The target is a methylated-DNA--protein-cysteine methyltransferase from Bacillota, a DNA repair protein that moves alkyl groups from damaged bases onto one of its own cysteines; the chain shown may be one domain of it. The site has three parts: an edge of strand with Met1 to Ser6 and Ser35 to His38, a greasy helical patch with Phe54, Met141, Leu145 and Ile148, and loops around Pro16 and Tyr42. Charged residues, among them Glu51, Lys55, Lys140 and Glu144, lie around the greasy parts.

Target sequence: MCLAVSSKGLCYILWPNEPFKILEDWVKKHFPKASLVHDETYTTNYAKQIEEYFKGVRQTFDIPLDLRGTPFQKAVWQALLQIPYGTTKAYSEIAKIINRPKAVRAAGGAIGANPIPIVVPCHRVIGKNGTLTGFGGGLKMKKELLEIEGITIIE

The binder is a 69-residue minibinder. It meets the site with a helix that starts at Pro22 and with a strand, residues 63 to 69, near its C-terminus.

Starting binder sequence: MSIKEEIKKFLSTKDYKKLKGPIKVMFEYYLELLLKKGDKEKIKKLIKNMKEYLKKGENPFFFEDFFFN

This is the structural model for those sequences.
Amino acid sequence: MCLAVSSKGLCYILWPNEPFKILEDWVKKHFPKASLVHDETYTTNYAKQIEEYFKGVRQTFDIPLDLRGTPFQKAVWQALLQIPYGTTKAYSEIAKIINRPKAVRAAGGAIGANPIPIVVPCHRVIGKNGTLTGFGGGLKMKKELLEIEGITIIE
Amino acid sequence: MSIKEEIKKFLSTKDYKKLKGPIKVMFEYYLELLLKKGDKEKIKKLIKNMKEYLKKGENPFFFEDFFFN
């Protein structure tokens, strides 16, 4: 798992099942003059918080975020940040929260484009029937994240 | 012992069989990746780190960190 950090905070989390080129392309798009440097000193605390969350002993994060995206995407991601630990919302509920109730499909697209999974809790959005839908870390990981939060998905 | 035998031995342990949640999924992703690369030394290190995690509950080293400016 790769954590990518700017001077402003955490920008991107890359899943181990995703090729590194995805992160490189994302950085080139949003930081065209930057280069990636392997440096654990900026992210050691963030990695520790994510590990504590995976162990079920952390429910909230104290991590500064540098969200890069369109105004619509950022509105969706800010709405995700308001979903409490151990709860879920439907895609239509996210669209309502951002005052775009007819934009459910577009909200789903923005949720799938979330650059900072785990910390921005896109895994807490599920299908209307309680079904799991697309997730960058794979549906097995989405199920495990929900289960550590006390949410059992039968599939 | 071959790396395949070392993997099989580790996966058969009681401590590994009790492992659940995101850490297990992370381990499976990395093991599959390293097996495809044939990187025996990194597989040994991954197994060693998982044994320490299962024993102590500390850092399985699943994170790589990048800074840019």

All structures and effects described here are computed, not measured: they are likely, but nobody has verified them. Each mutant is compared with the parent, the best design so far.

Problem: Tyr30 sits in the binder's helix 3. What does the edit Tyr30 to Lys do?

Solution: Tyr30 to Lys is predicted to be about neutral, and the parent is kept. Tyr30's side chain hydrogen bonds to the backbone of the target's Met1 and rests on Pro16. Lys30 keeps only the Pro16 contact. Perhaps the long carbon chain of Lys replaces enough of the ring's packing to offset the lost hydrogen bond.

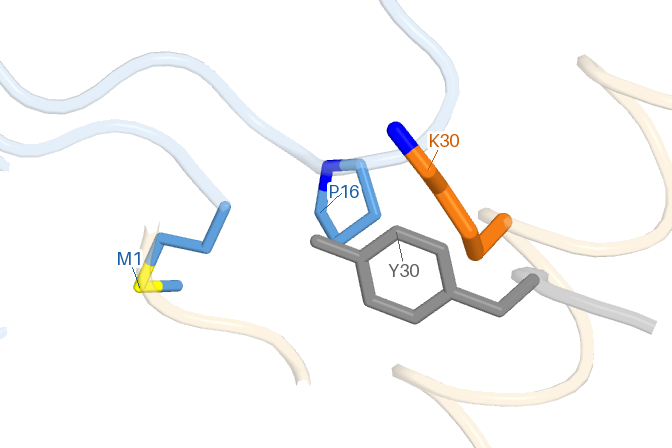
Tyr30 to Lys, with the old side chain in gray, the new one in orange and the target's Met1 and Pro16 in blue. In every panel, a dashed line is a polar contact in that particular model; the text counts only contacts that most of the models share.

Problem: Glu64 lies in the binder's strand. How does Glu64 to Tyr score?

Solution: The Glu64 to Tyr mutant scores below the parent, which stays in place. In the parent, the backbone of residue 64 pairs with the target's Met1 and Leu3. For the mutant the model settles on no reliable placement, so its contacts can't be read. A large aromatic ring may simply fit poorly here.

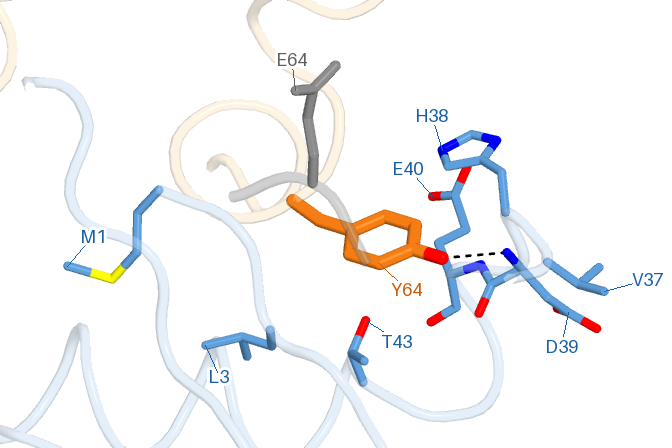
Glu64 to Tyr, shown with the target's Met1, Leu3, Val37, His38, Asp39, Glu40 and Thr43.

Problem: Val25 is a small greasy residue in helix 3. What follows from Val25 to Trp?

Solution: Val25 to Trp is predicted to impair binding severely, so the parent is unchanged. Val25 touches the target's Lys140 and Met141. With Trp the predicted complex is no longer dependable. The likely reason is size: Trp is far bulkier than the side chain it replaces.

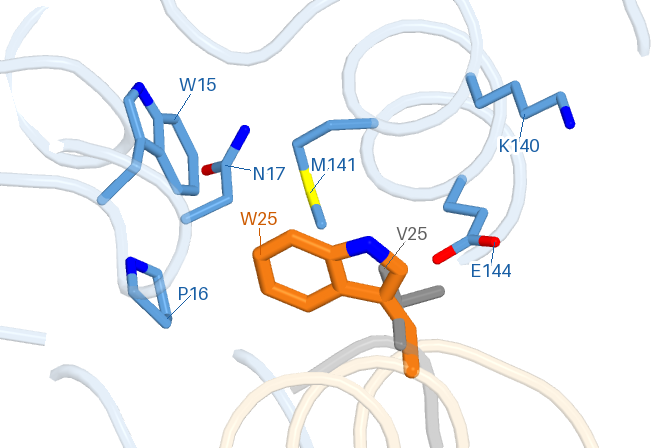
Val25 to Trp, shown with the target's Trp15, Pro16, Asn17, Lys140, Met141 and Glu144.

Problem: Three edits come together: Tyr29 to His in helix 3, and Phe63 to Tyr and Phe67 to Val in the strand. Is the combination an improvement?

Solution: No; predicted affinity is lower for this triple mutant, and the parent remains. Tyr29 contacts the target's Pro16 and Asn17 and hydrogen bonds to the backbone of Gly137, while His29 keeps only Asn17. Tyr63 trades Ile50 for Glu51. Val67 loses Ser6, keeps Tyr42 and gains Asp39, with its backbone pairing to Val37 intact. Lost aromatic surface may contribute, but the edits can't be separated.

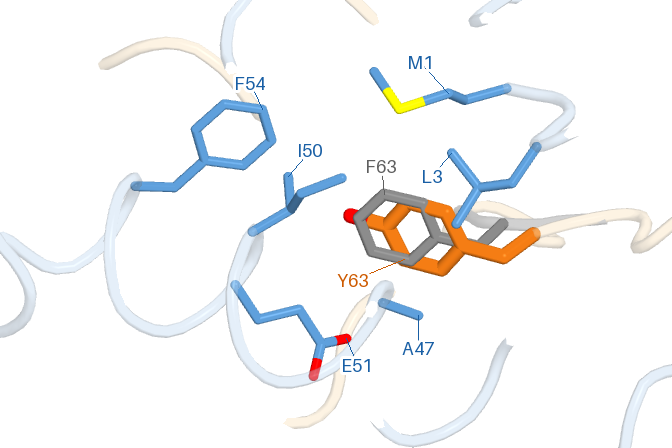
Phe63 to Tyr, shown with the target's Met1, Leu3, Ala47, Ile50, Glu51 and Phe54.

Problem: Phe66 is in the middle of the strand. What does Phe66 to Tyr, which adds one hydroxyl, do?

Solution: Phe66 to Tyr is predicted to be deleterious, and the parent stands. Yet the contacts are the same before and after: the ring lies against the target's Cys2, Phe20, Leu36 and His38, and the backbone pairs with Leu3 and Val5. They don't explain the drop.

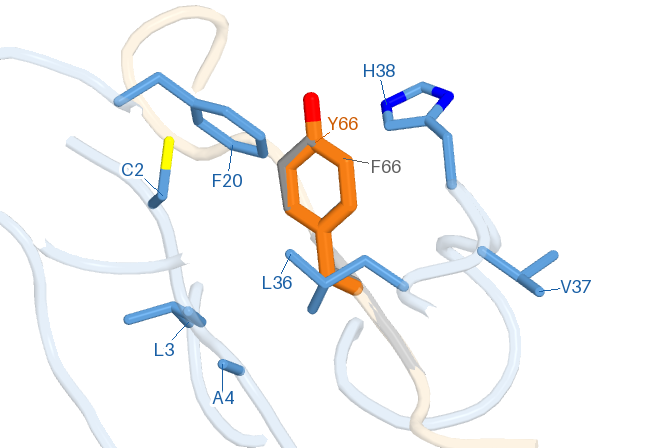
Phe66 to Tyr, shown with the target's Cys2, Leu3, Ala4, Phe20, Leu36, Val37 and His38.

Problem: Pro22 to Glu, at the start of helix 3, is joined by Glu64 to Leu and Phe68 to Tyr in the strand. How does this mutant fare?

Solution: It scores far below the parent, which is retained. Pro22 packs against the target's Phe54, Met141, Glu144, Leu145 and Ile148, and Phe68 fills a pocket lined by residues such as Val5, Cys11, Val27 and Phe31. No trustworthy complex is predicted for the mutant. A negative charge at 22, beside Glu144 and greasy neighbors, is a plausible problem, though no single edit can be blamed.

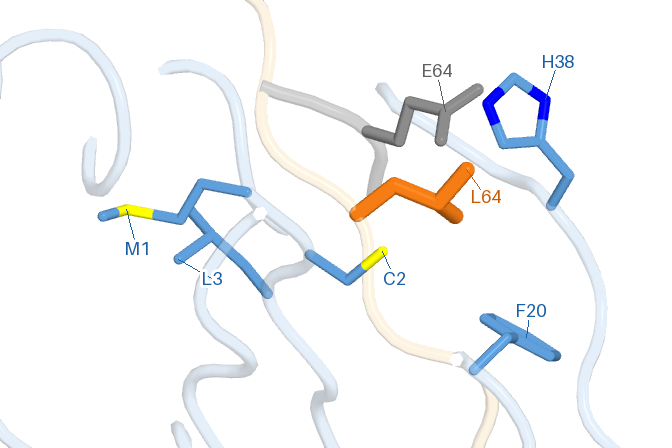
Glu64 to Leu, laid onto the earlier design's pose, with the target's Met1, Cys2, Leu3, Phe20 and His38.

Problem: Asp65 is a charged residue in the strand. What is the effect of Asp65 to Met?

Solution: Asp65 to Met is predicted to improve binding, and this mutant becomes the new parent. Asp65 hydrogen bonds to the target's Thr43 and also lies near Glu40. Met65 gives these up and packs on Leu3, Tyr42, Tyr46 and Ala47, while its backbone still pairs with Asp39. The binder's Phe63 also gains Phe54. A greasy side chain probably suits these neighbors better than a charged one.

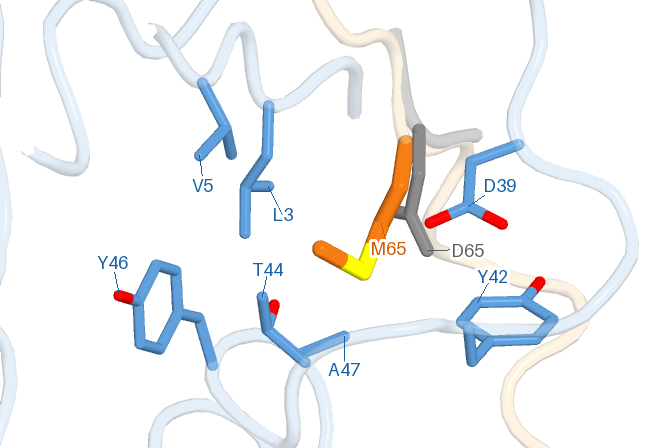
Asp65 to Met, shown with the target's Leu3, Val5, Asp39, Tyr42, Thr44, Tyr46 and Ala47.

Problem: Pro22 is edited alone, Pro22 to Val. Can another small greasy residue stand in?

Solution: Pro22 to Val is predicted to be strongly deleterious; the Met65 parent holds. Val22 still reaches the target's Phe54, Met141, Glu144 and Ile148 but loses Leu145. Elsewhere, the binder's Ile23 drops Phe54, and Gly57 loses its backbone hydrogen bond to Lys55. Greasiness alone seems not to be enough at 22, perhaps because Pro is the more rigid residue.

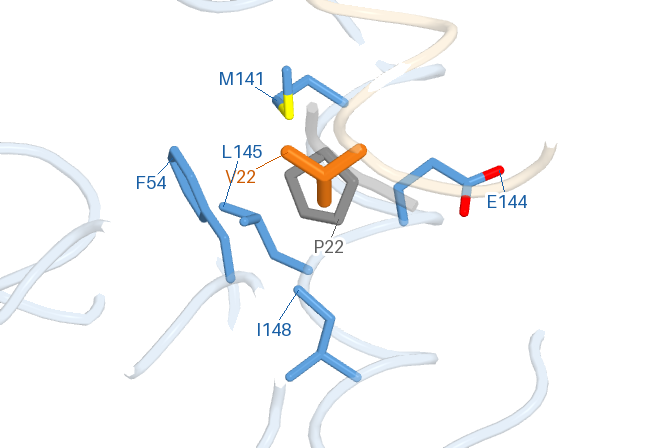
Pro22 to Val, shown with the target's Phe54, Met141, Glu144, Leu145 and Ile148.

Problem: What happens with Phe66 to His, which swaps one ring for a smaller, more polar one?

Solution: Predicted affinity is much lower with Phe66 to His, and the parent is kept. His66 still meets the target's Cys2, Phe20 and His38, and its backbone pairing survives, but the contacts with Leu36 and Val37 go. The binder's Phe63 also loses Phe54 and Glu51. A polar ring is likely a poor match for this largely greasy pocket.

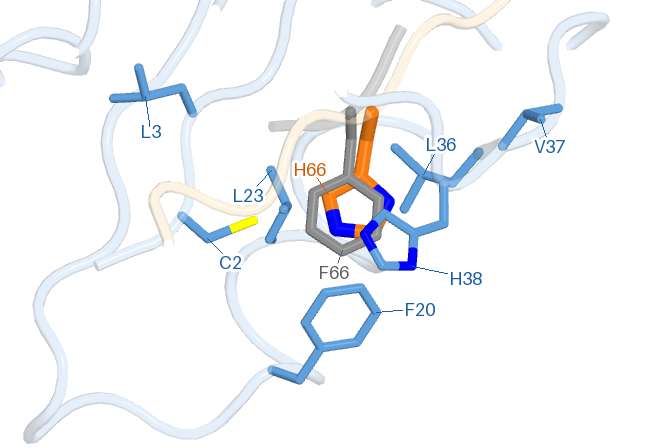
Phe66 to His, shown with the target's Cys2, Leu3, Phe20, Leu23, Leu36, Val37 and His38.

Problem: Gly21 sits in the loop just before helix 3. How does Gly21 to Lys score?

Solution: Gly21 to Lys scores far below the parent, so nothing is carried forward. Gly21 has only a marginal contact with the target's Glu144. Lys could in principle attract that acid, but no reliable complex is predicted, and the contacts don't show why.

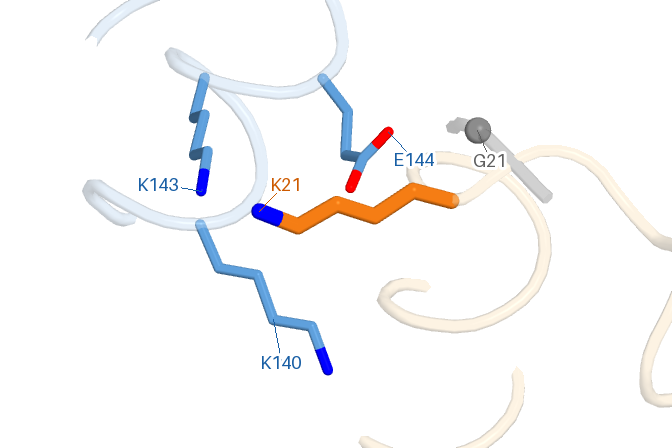
Gly21 to Lys, laid onto the earlier design's pose, with the target's Lys140, Lys143 and Glu144.

Problem: Gly21 to Arg is combined with Phe62 to Met in a loop and Phe67 to Tyr in the strand. Does the set help?

Solution: This triple mutant is predicted to impair binding badly, and the parent stays. Arg21 does form salt bridges with the target's Glu144 and Glu147, and Tyr67 keeps the contacts of Phe67 with Val37 and Asp39. However, Met62 loses the backbone pairing with Met1, and the binder's Pro22 loses Met141 and Leu145. The new charge pairs evidently don't make up for the rest, whichever edit is responsible.

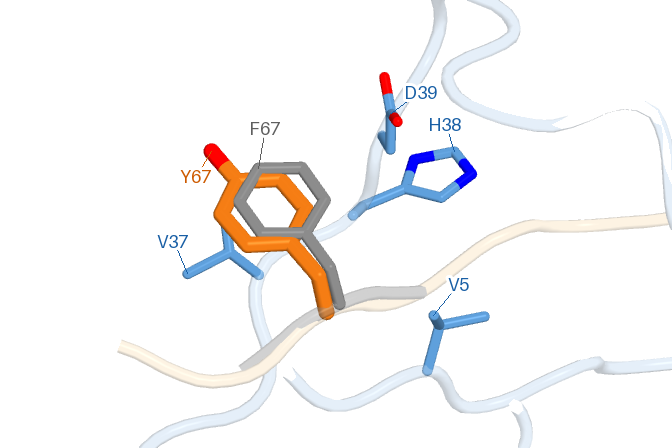
Phe67 to Tyr, shown with the target's Val5, Val37, His38 and Asp39.

Problem: Three modest edits are made at once: Ile23 to Val in helix 3, Pro60 to Leu in a loop and Glu64 to Asp in the strand. What is the result?

Solution: The mutant is predicted to be highly deleterious, leaving the parent as it was. In the parent, Ile23 touches the target's Phe54, Pro60 packs on Tyr42 and hydrogen bonds to it through its backbone, and Glu64 pairs with Met1 and Leu3 through its backbone. The mutant's placement is too uncertain to read, so the cause stays open.

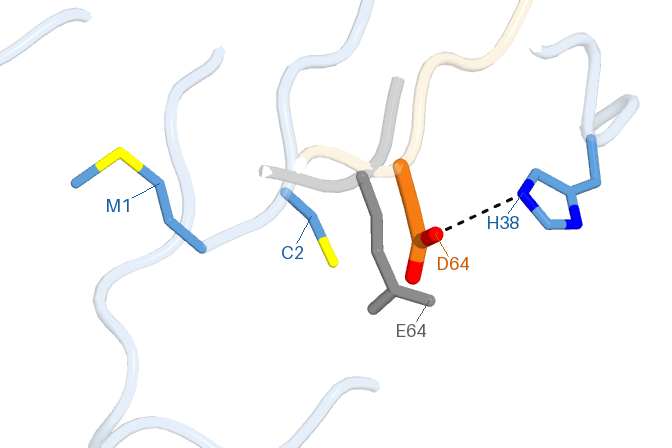
Glu64 to Asp, shown with the target's Met1, Cys2 and His38.

Problem: Phe66 to Leu keeps position 66 greasy but removes the ring. Is that enough?

Solution: Phe66 to Leu scores below the parent, which is retained. Leu66 holds its backbone pairing and still packs on the target's Phe20, Leu36 and His38, but loses Cys2 and Val37. Met65 and Phe63 of the binder each lose a contact too. Leu is smaller than Phe and probably fills the pocket less well.

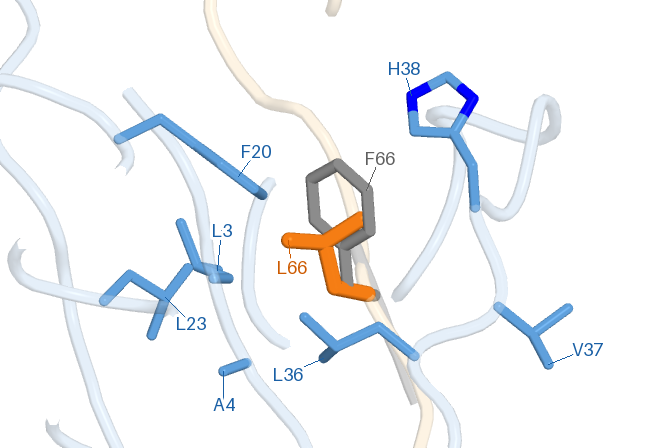
Phe66 to Leu, shown with the target's Leu3, Ala4, Phe20, Leu23, Leu36, Val37 and His38.

Problem: Ile23 to Phe and Leu33 to Phe, both in helix 3, are combined with Phe68 to Leu in the strand. Where does this mutant land?

Solution: The combination is predicted to be beneficial, and it becomes the parent. Phe23 keeps the target's Phe54 and adds Glu51 and Lys55. Phe33 packs on Asn17 and Pro19, where Leu33 makes almost no contact. Leu68 gives up Ala4 and Ala34 but gains Val27 and keeps its backbone pairing with Val5. The binder's Tyr30 loses its hydrogen bond to Met1. The larger rings on the helix probably help by covering more surface, but the three edits aren't tested apart.

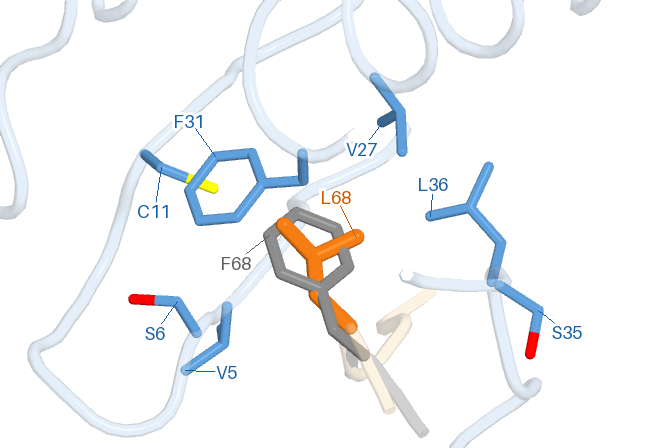
Phe68 to Leu, shown with the target's Val5, Ser6, Cys11, Val27, Phe31, Ser35 and Leu36.

Problem: Phe63 opens the strand. What does Phe63 to Asn do?

Solution: Phe63 to Asn is predicted to impair binding greatly, and the parent is unchanged. Phe63 packs on the target's Met1, Ala47, Ile50, Glu51 and Phe54, and its backbone hydrogen bonds to Tyr42. Asn63 keeps no lasting contact. A small polar side chain is a likely mismatch for this mainly greasy surface.

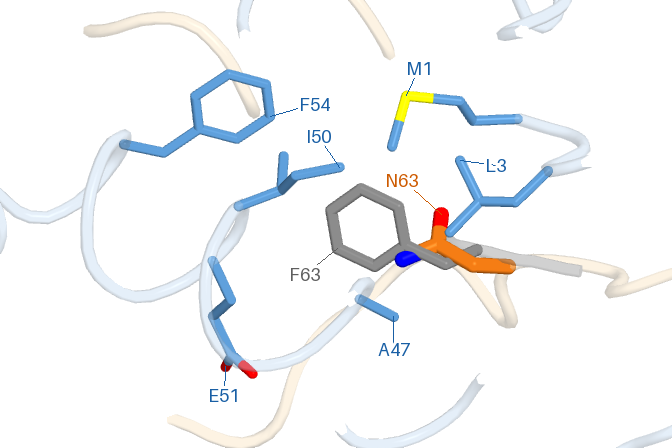
Phe63 to Asn, shown with the target's Met1, Leu3, Ala47, Ile50, Glu51 and Phe54.

Problem: Phe66 to Tyr returns, now in the parent with Phe23, Phe33, Met65 and Leu68. Does the new background matter?

Solution: This time Phe66 to Tyr is predicted to be roughly neutral, and the parent stays. Both rings pack on the target's Cys2, Phe20, Leu36, Val37 and His38, with the same backbone pairing. The contacts fit a neutral result, but don't show why the same edit scores lower in the starting design.

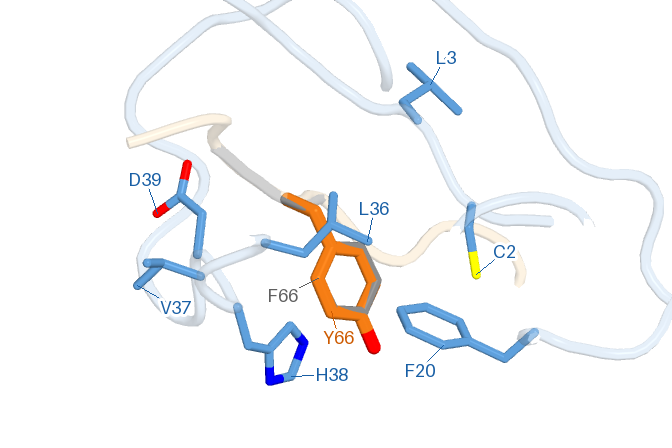
Phe66 to Tyr, shown with the target's Cys2, Leu3, Phe20, Leu36, Val37, His38 and Asp39.

Problem: Pro22 to Gly strips position 22 of its side chain. What is the consequence?

Solution: Predicted affinity is far lower for Pro22 to Gly, so the parent is kept. Gly22 makes only faint contact with the target's Phe54, Met141, Glu144 and Ile148, and none with Leu145. With no side chain, Gly has little to offer a greasy patch.

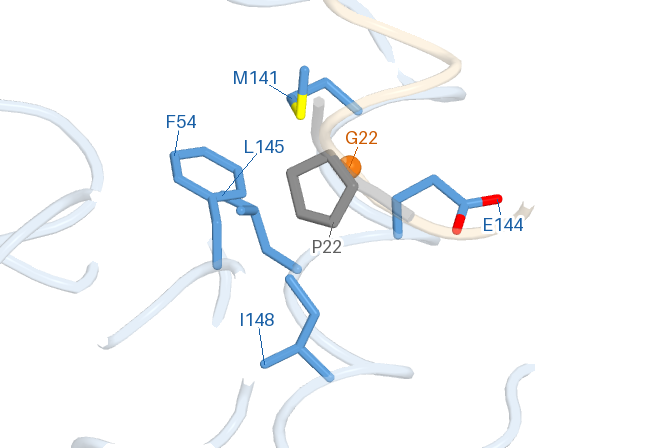
Pro22 to Gly, shown with the target's Phe54, Met141, Glu144, Leu145 and Ile148.

Problem: Pro22 to Thr and Phe23 to Met in helix 3 are paired with Phe67 to Leu in the strand. How does the mutant compare?

Solution: It scores far below the parent, which remains. Thr22 loses the target's Met141 and Leu145, Met23 holds no stable contact where Phe23 has three, and Leu67 loses Thr43. The backbone hydrogen bonds from the binder's Gly21 to Glu144 and Gly57 to Lys55 vanish as well. Weaker packing at the helix start is a likely factor, but the edits' shares are unknown.

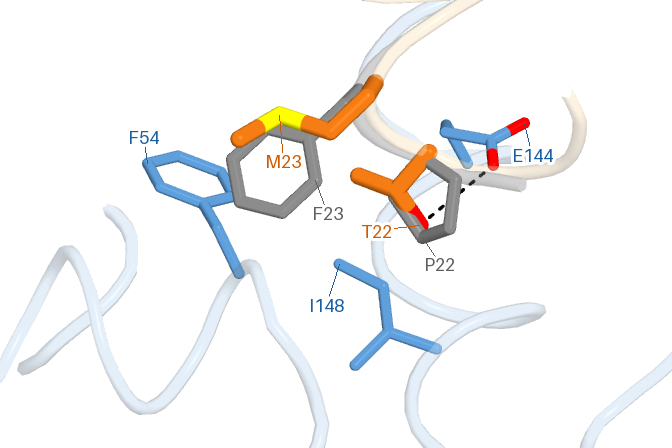
Pro22 to Thr and Phe23 to Met, the old binder laid onto the new pose, with the target's Phe54, Glu144 and Ile148.

Problem: Pro60 to Val in a loop is combined with Met65 to Ile and Phe66 to Lys in the strand. What comes of it?

Solution: This mutant is predicted to be deleterious, and the parent stands. The whole binder sits differently: Val60 now pairs with the target's Ser35 and Val37, Ile65 pairs with Met1, and Lys66 forms a salt bridge with Glu40 in place of the greasy contacts of Phe66. Lys is probably unsuited to that pocket, which may favor the shift, but the edits can't be told apart.

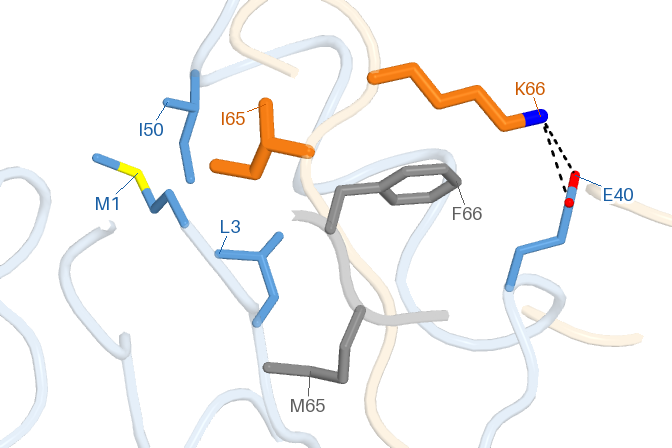
Met65 to Ile and Phe66 to Lys, the old binder laid onto the new pose, with the target's Met1, Leu3, Glu40 and Ile50.

The best design overall is therefore the parent that carries Phe23, Phe33, Met65 and Leu68. It is predicted to bind far better than the starting design.

Final binder sequence: MSIKEEIKKFLSTKDYKKLKGPFKVMFEYYLEFLLKKGDKEKIKKLIKNMKEYLKKGENPFFFEMFFLN

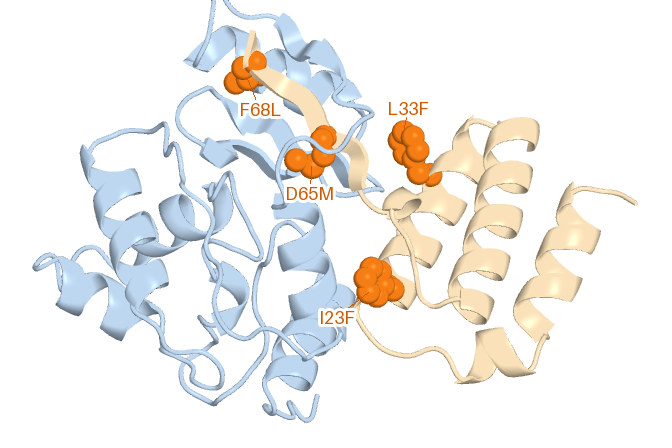
The whole final complex, with the target in pale blue, the binder in pale orange and the side chains that differ from the start as orange spheres.

What does this target want from a binder? The predictions favor a strand that pairs with the target's edge and a helix that starts on its greasy patch. Position 22 wants Pro: Val and Gly each cost a lot alone, and Glu and Thr appear only in losing sets. Position 66 wants a large aromatic ring. Phe is the safest, Tyr ranges from neutral to worse, and Leu and His lose. Position 63 also wants a greasy side chain, since Asn fares very badly. Position 65 favors Met over Asp. Phe at 23 and 33 and Leu at 68 look promising, though only as a group.

Some things are best avoided: Trp at 25, Lys at 21, Tyr at 64, and polar or charged side chains facing the greasy pockets. A new salt bridge is no guarantee of a gain, as the sets with Arg21 and Lys66 show. Position 30 seems more forgiving, at least of Lys in the starting design.